Substitutions in an antibody Fv against a Spiribacter DUF4325 domain-containing protein

Target sequence: MTSAIKPEGSDLASRATGAALRESIEQSARDDGLATVDLSGVQTLAESFADEAFGVLALRHGVDWVVEHVEFHGASEAVLTTIARVIDRRYPVEVA

Starting antibody: VH: DVQLQESGPSLVKPSQTLSLTCSVTGDSIRLNVWSWIRKFPGNRLEYMGYVDFIGSTYYNPSLKSRISITRDTSKNQYYLDLNSVTTEDTATYYCANTLRDYWGQGTLVTVSA VL: DIVLTQSPATLSVTPGNSVSLSCRASQSVSNNLHWYQQKSHESPRLLIKFASTLESGIPSRFSGSGSGTDFTLSINSVETEDFGMYFCQQGVTPNSTFGGGTKLEIK

The site combines helical target residues, including Glu77, Ala78, Leu80 and Ala84, with the Val70 to Phe72 strand and loops at Gln43 and Gly74 to Ser76. Numbering runs sequentially along each chain. Antibody residues are marked heavy-chain or light-chain, and unmarked residues belong to the target. All structures and binding changes here are computational predictions, not experimental observations. Each design is built on and compared with the baseline, the best design so far.

1. Heavy-chain Val33Leu lengthens a CDR-H1 side chain that rests against Glu77 and Leu80. Computed binding goes down sharply, and the starting antibody remains the baseline. The variant cannot be placed reliably on the target, so its contacts are unknown, but the space may be too tight for leucine.

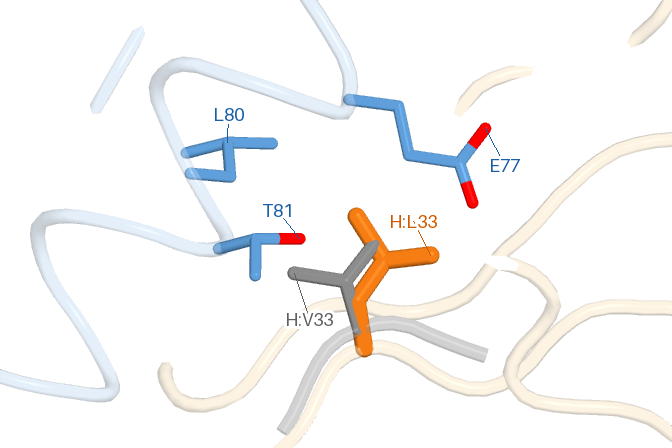
Heavy-chain Val33Leu beside Glu77, Leu80 and Thr81, with the old side chain gray, the new one orange and target residues blue. These views use one predicted model apiece and draw its polar contacts as dashes; only those that persist from model to model count as bonds in the text.

2. Heavy-chain Arg30Phe replaces a CDR-H1 arginine that forms a salt bridge with Asp64. Predicted binding is essentially unchanged, and the baseline stands. The ring lies against Val63 and Val67, so new hydrophobic contact may offset the lost charge pair, or the pair may contribute little.

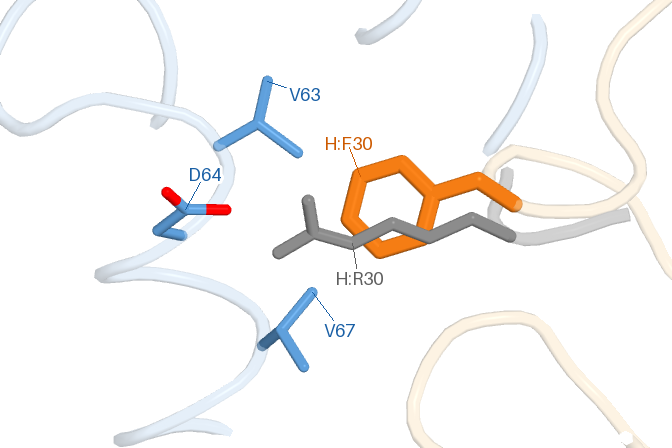
Heavy-chain Arg30Phe with Val63, Asp64 and Val67.

3. Heavy-chain Asp27Ile + light-chain Phe50Ile changes a CDR-H1 residue with no stable target contact and a CDR-L2 ring that covers Ala78. The result is a predicted loss, and neither is kept. Heavy-chain Ile27 only grazes Val95, while light-chain Ile50 has no lasting partner. Uncovering Ala78 is a plausible cause, although the two effects cannot be separated.

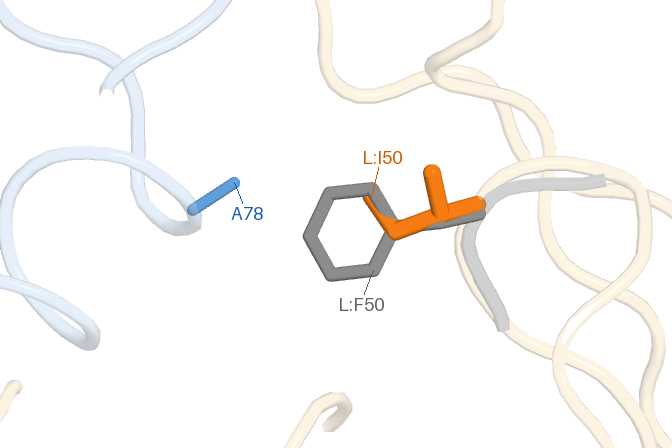
Light-chain Phe50Ile with Ala78.

4. Heavy-chain Ile54Thr puts a smaller, more polar residue at a CDR-H2 position touching Phe72. It is predicted to stabilize the complex greatly and becomes the baseline. Threonine keeps the Phe72 contact and adds Val70. Both side chains branch near the backbone, but the shorter one may fit better along the strand, whose polar backbone could also suit a hydroxyl.

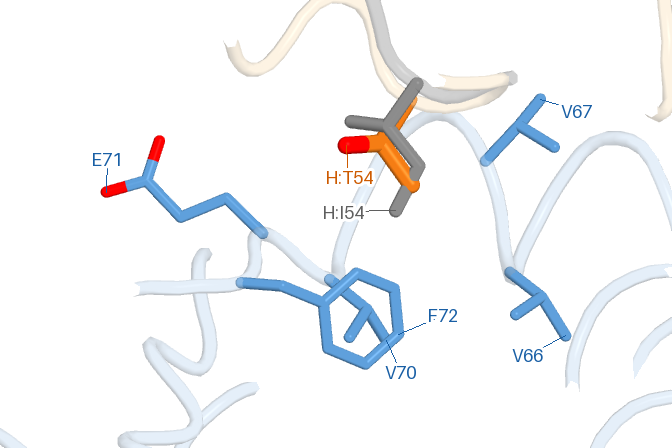
Heavy-chain Ile54Thr near Val67, Val70, Glu71 and Phe72.

5. Heavy-chain Ser56Arg + light-chain Gly91Phe alters a CDR-H2 serine hydrogen-bonded to the Phe72 backbone and a CDR-L3 glycine that brushes Ser76. Computed binding holds about level, so the baseline stays. The arginine forms a salt bridge with Glu71 and a hydrogen bond with His73. The phenylalanine meets Ala78 and bonds to Ser76 through its own backbone. Losses elsewhere, including heavy-chain Thr54 against Val70, may cancel these additions.

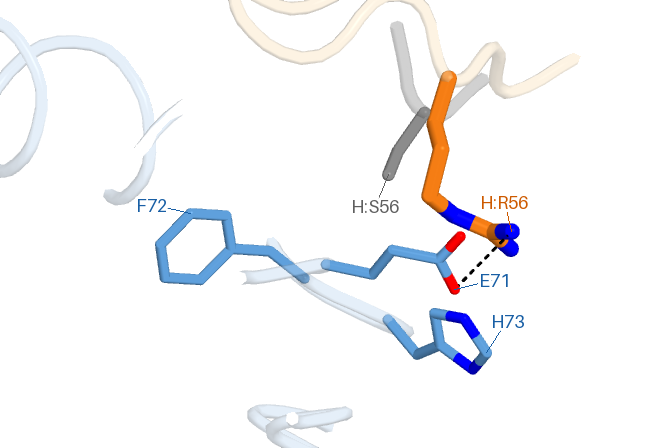
Heavy-chain Ser56Arg with Glu71, Phe72 and His73.

6. Heavy-chain Ser35Gly + Asp52Asn changes a CDR-H1 serine lightly touching Glu77 and a CDR-H2 aspartate lying against Leu80. A large predicted loss rules out the pair. The glycine has no stable contact, while the asparagine still meets Leu80. Heavy-chain Thr54 loses Val70 and heavy-chain Ser56 loses its bond to Phe72, suggesting that one or both substitutions loosen CDR-H2 from the strand.

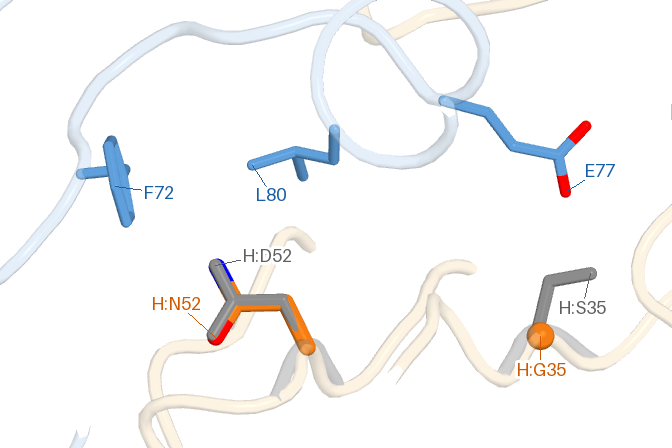
Heavy-chain Ser35Gly + Asp52Asn with Phe72, Glu77 and Leu80.

7. Heavy-chain Leu31Gly + Phe53Val shrinks a CDR-H1 leucine touching Val63 and Asp88, and a CDR-H2 ring seated among Phe72, Ile83, Ala84 and Ile87. The pair is predicted to destabilize the complex and is dropped. Glycine makes only glancing contacts, and valine reaches just Ala84. Reduced hydrophobic burial probably outweighs the hydrogen bonds gained elsewhere, to Val70 and Thr81.

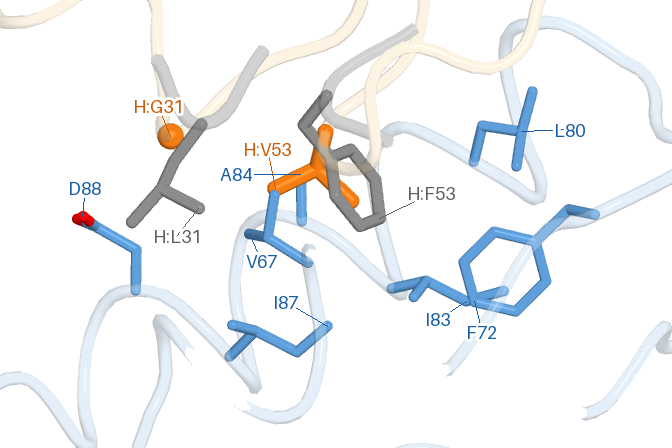
Heavy-chain Leu31Gly + Phe53Val with Phe72, Ile83, Ala84, Ile87 and Asp88.

8. Light-chain Gly91Leu adds a side chain where glycine skims Ser76. There is no clear predicted change, and glycine stays. Leucine contacts Ala78 and makes a backbone hydrogen bond to Ser76, as phenylalanine does in design 5. This baseline seems to tolerate hydrophobic bulk here, but the contacts do not explain why nothing is gained.

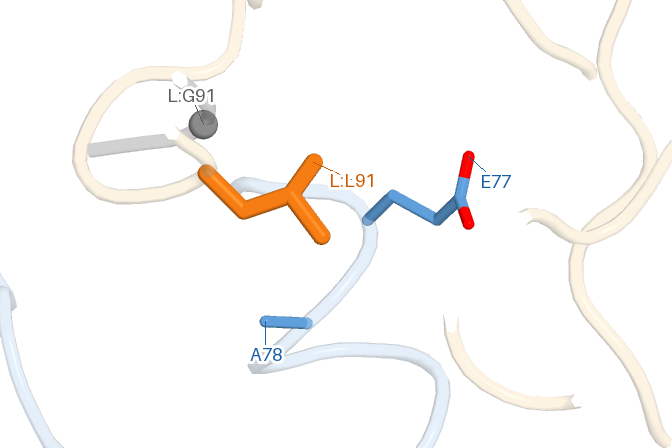
Light-chain Gly91Leu beside Glu77 and Ala78.

9. Heavy-chain Tyr50Trp + light-chain Pro94Gln replaces a CDR-H2 tyrosine that bonds to the Ala75 backbone and touches Leu80, and a CDR-L3 proline lying along Gly74 to Ser76. Computed binding goes down steeply, leaving the baseline in place. Tryptophan keeps Leu80 but loses the hydrogen bond, while glutamine bonds to Ala75 but leaves Ser76. Contacts with Val70 and the Phe72 backbone also disappear. The larger ring, the loss of proline's rigidity, or both may disturb the fit.

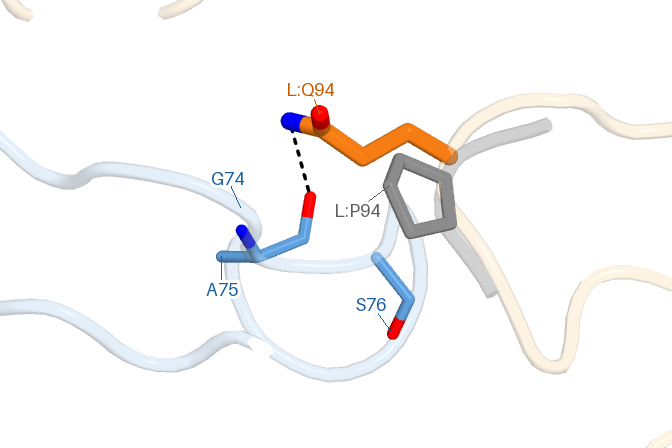
Light-chain Pro94Gln with Gly74, Ala75 and Ser76.

10. Light-chain Asn32Tyr + Asn95Gln changes a CDR-L1 residue in faint contact with Gln43 and a CDR-L3 residue with no regular target partner. A predicted gain makes this the baseline. Tyrosine hydrogen-bonds to the Gln43 backbone and lies against Gln43, Thr44 and Ala78, while the new glutamine remains unengaged. The ring's reach from loop to helix is the likelier explanation, though it is not tested alone.

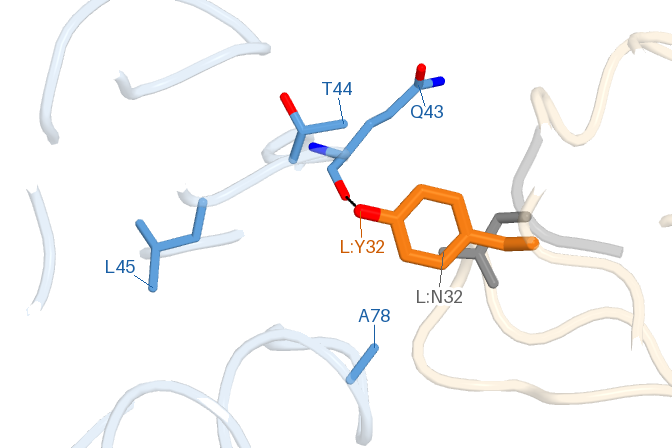
Light-chain Asn32Tyr among Gln43, Thr44, Leu45 and Ala78.

11. Heavy-chain Tyr50Met + Leu99Tyr replaces the tyrosine that meets Ala75 and Leu80, and a CDR-H3 leucine resting on Glu77 and Ala78. This is predicted to destabilize the complex strongly and is discarded. Methionine touches Glu77 and Leu80 but has no hydroxyl for the Ala75 backbone. The new tyrosine meets Ala78 and Thr81, while light-chain Tyr32 loses Ala78. Both the missing bond and crowding around Ala78 could contribute.

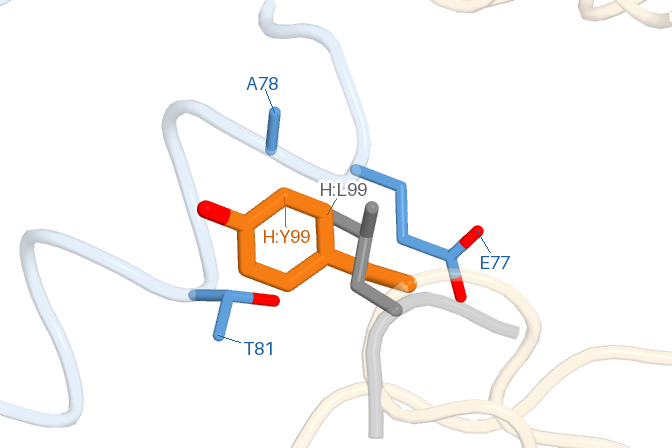
Heavy-chain Leu99Tyr with Glu77, Ala78 and Thr81.

12. Heavy-chain Phe53Met + light-chain Val92Asn exchanges the ring contacting Phe72, Leu80, Ile83, Ala84 and Ile87, and a CDR-L3 valine against Gln43. Predicted binding scarcely moves, and neither is adopted. Methionine covers much the same patch, trading Ile87 for Val67, while asparagine only brushes Gln43 and Ser76. Read alongside design 7, this suggests that the patch needs hydrophobic reach more than an aromatic ring.

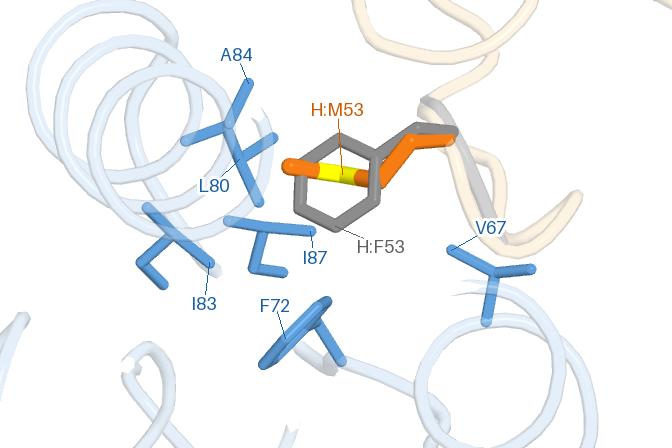
Heavy-chain Phe53Met among Val67, Phe72, Leu80, Ile83, Ala84 and Ile87.

13. Light-chain Gly91Lys introduces a long, charged side chain where glycine now grazes Ser76 and Ala78. The predicted loss is large, so glycine is retained. No dependable model of the complex emerges. Since leucine and phenylalanine are tolerated earlier, burying a charge may be the problem, although light-chain Tyr32 may also leave less room than before.

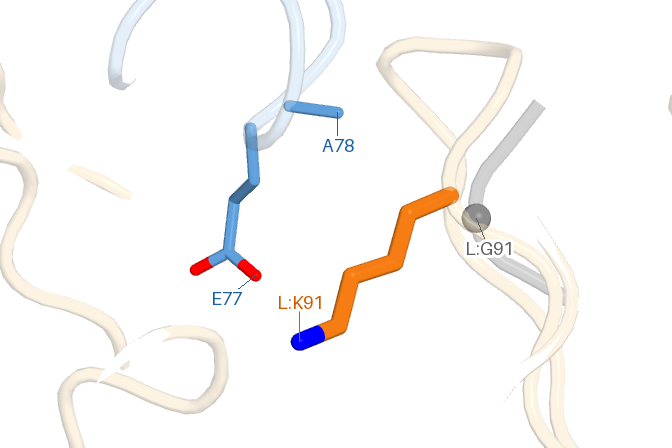
Light-chain Gly91Lys beside Glu77 and Ala78.

14. Heavy-chain Leu99Phe + light-chain Gly91Ala enlarges both the leucine on Glu77 and Ala78 and the glycine near Ser76 and Ala78. Computed binding goes far down, and the baseline holds. Phenylalanine lies against Ala78 and Thr81, with a backbone bond to Glu77, while alanine hardly reaches Ser76. As in design 11, light-chain Tyr32 loses Ala78, hinting that a ring at heavy-chain position 99 competes for that surface. The alanine could share the responsibility.

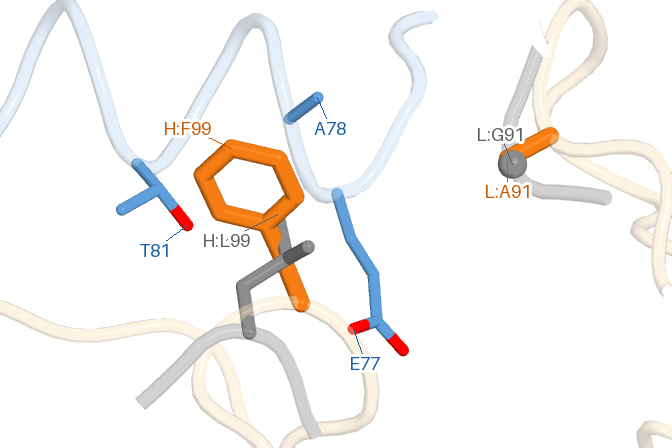
Heavy-chain Leu99Phe + light-chain Gly91Ala with Glu77, Ala78 and Thr81.

15. Heavy-chain Tyr50Asn puts a short amide in place of the ring that touches Leu80 and bonds to Ala75. It is predicted to destabilize the complex severely, so tyrosine stays. The variant's placement is too uncertain to give contacts. Tyrosine probably fits because it offers both a broad nonpolar face and a hydroxyl at its tip, a combination that asparagine, methionine and tryptophan all lack.

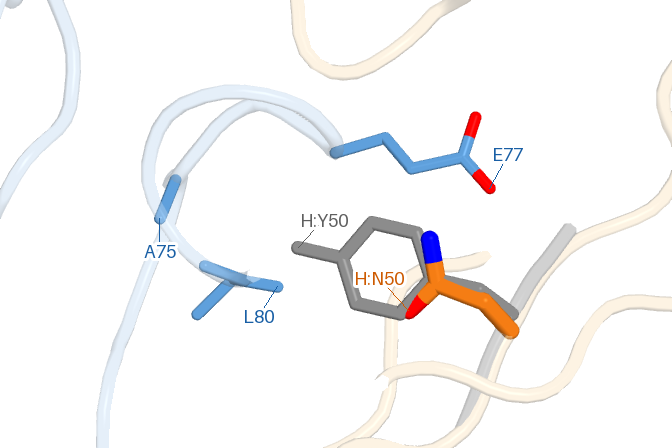
Heavy-chain Tyr50Asn with Ala75, Glu77 and Leu80.

16. Heavy-chain Ile29Pro + Arg30Gly changes a CDR-H1 isoleucine with no persistent target contact and the arginine now engaging Asp64 and Tyr91. Computed binding goes up, and both join the baseline. Proline stays off the target and glycine only skims Asp88. Their neighbor, heavy-chain Leu31, trades Val63 for Val67 and Ala84 and bonds to Asp88 through its own backbone. Proline restricts backbone angles while glycine frees them, so together they may reshape the loop to seat that leucine better.

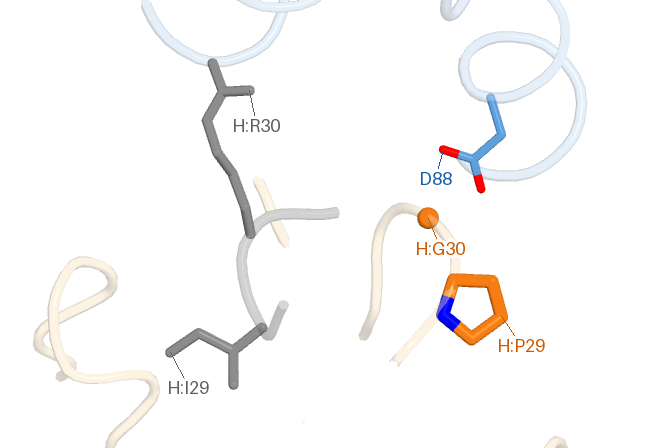
Heavy-chain Ile29Pro + Arg30Gly near Asp88, with the old antibody laid onto the new pose.

17. Heavy-chain Asp52Asn + Thr98Ser alters the aspartate against Leu80 and a CDR-H3 threonine hydrogen-bonded to Glu77. The pair brings a predicted loss and is set aside. Asparagine keeps Leu80 and bonds to the Phe72 backbone, but heavy-chain Ser56 loses its own bond there. The new serine touches Glu77 without bonding to it. One hydrogen bond is thus exchanged and another lost, which may outweigh a new backbone bond between light-chain Gly91 and the target's Ala78.

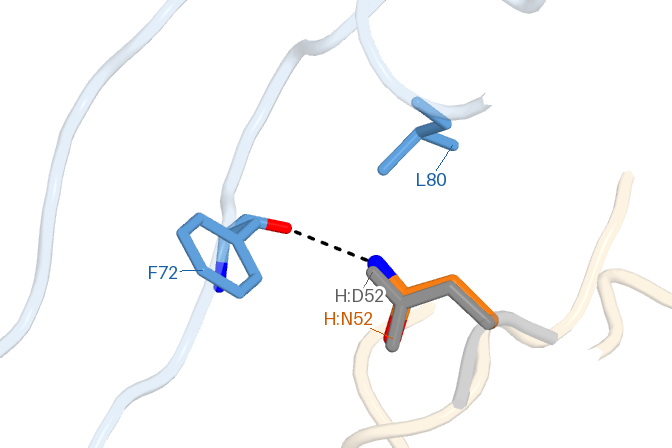
Heavy-chain Asp52Asn with Phe72 and Leu80.

18. Heavy-chain Asp52His + Thr54Ile replaces the aspartate beside Leu80 and the threonine against Val70 and Phe72. A large predicted loss leaves the baseline unchanged. No reliable binding geometry is found. Reversing design 4 is probably costly, and histidine may add crowding near Leu80.

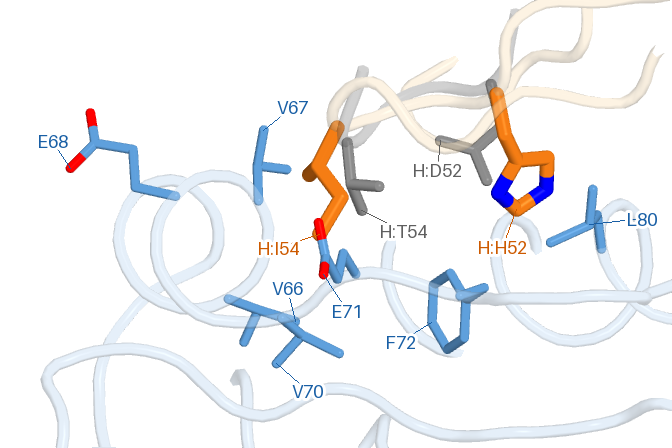
Heavy-chain Asp52His + Thr54Ile near Val70, Phe72 and Leu80, with the variant laid onto the earlier design's pose.

Design 16 is the best overall, with a large predicted gain over the start. It carries heavy-chain Ile29Pro + Arg30Gly + Ile54Thr and light-chain Asn32Tyr + Asn95Gln.

Final antibody: VH: DVQLQESGPSLVKPSQTLSLTCSVTGDSPGLNVWSWIRKFPGNRLEYMGYVDFTGSTYYNPSLKSRISITRDTSKNQYYLDLNSVTTEDTATYYCANTLRDYWGQGTLVTVSA VL: DIVLTQSPATLSVTPGNSVSLSCRASQSVSNYLHWYQQKSHESPRLLIKFASTLESGIPSRFSGSGSGTDFTLSINSVETEDFGMYFCQQGVTPQSTFGGGTKLEIK

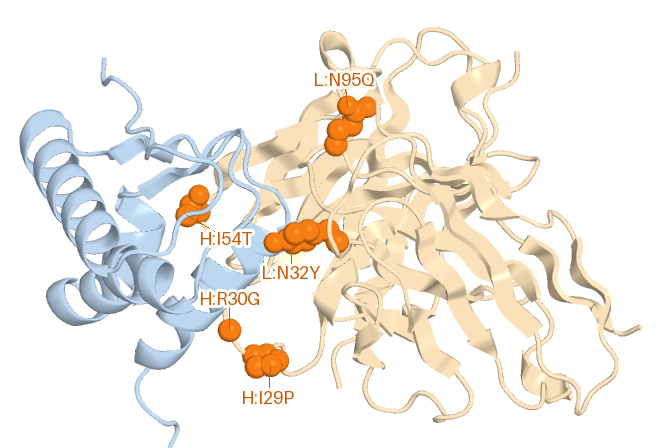
The final complex, with the target pale blue, the antibody pale orange and side chains that differ from the start as orange spheres.

The predictions favor a binder that surrounds Glu77 with hydroxyl groups, supplied here by heavy-chain Ser35, Tyr47 and Thr98. Beside them, they favor compact heavy-chain Val33 and Asp52 against Leu80, and heavy-chain Tyr50 spanning Leu80 and the Ala75 backbone. The hydrophobic patch between Phe72 and the helix suits a large nonpolar residue at heavy-chain position 53, while the strand suits small polar ones, heavy-chain Thr54 and Ser56. At the edges, the favored arrangement has light-chain Tyr32 reaching Gln43 and Ala78, and a proline-glycine pair preceding heavy-chain Leu31.

The clearest predicted penalties come from leucine at heavy-chain position 33, asparagine at heavy-chain position 50 and lysine at light-chain position 91. Paired substitutions also argue, less directly, against replacing heavy-chain Asp52, putting a ring at heavy-chain position 99, or shrinking heavy-chain Leu31, heavy-chain Phe53 or light-chain Phe50. On this surface, computed binding appears to depend more on close fit and well-placed hydrogen bonds than on extra bulk or peripheral salt bridges.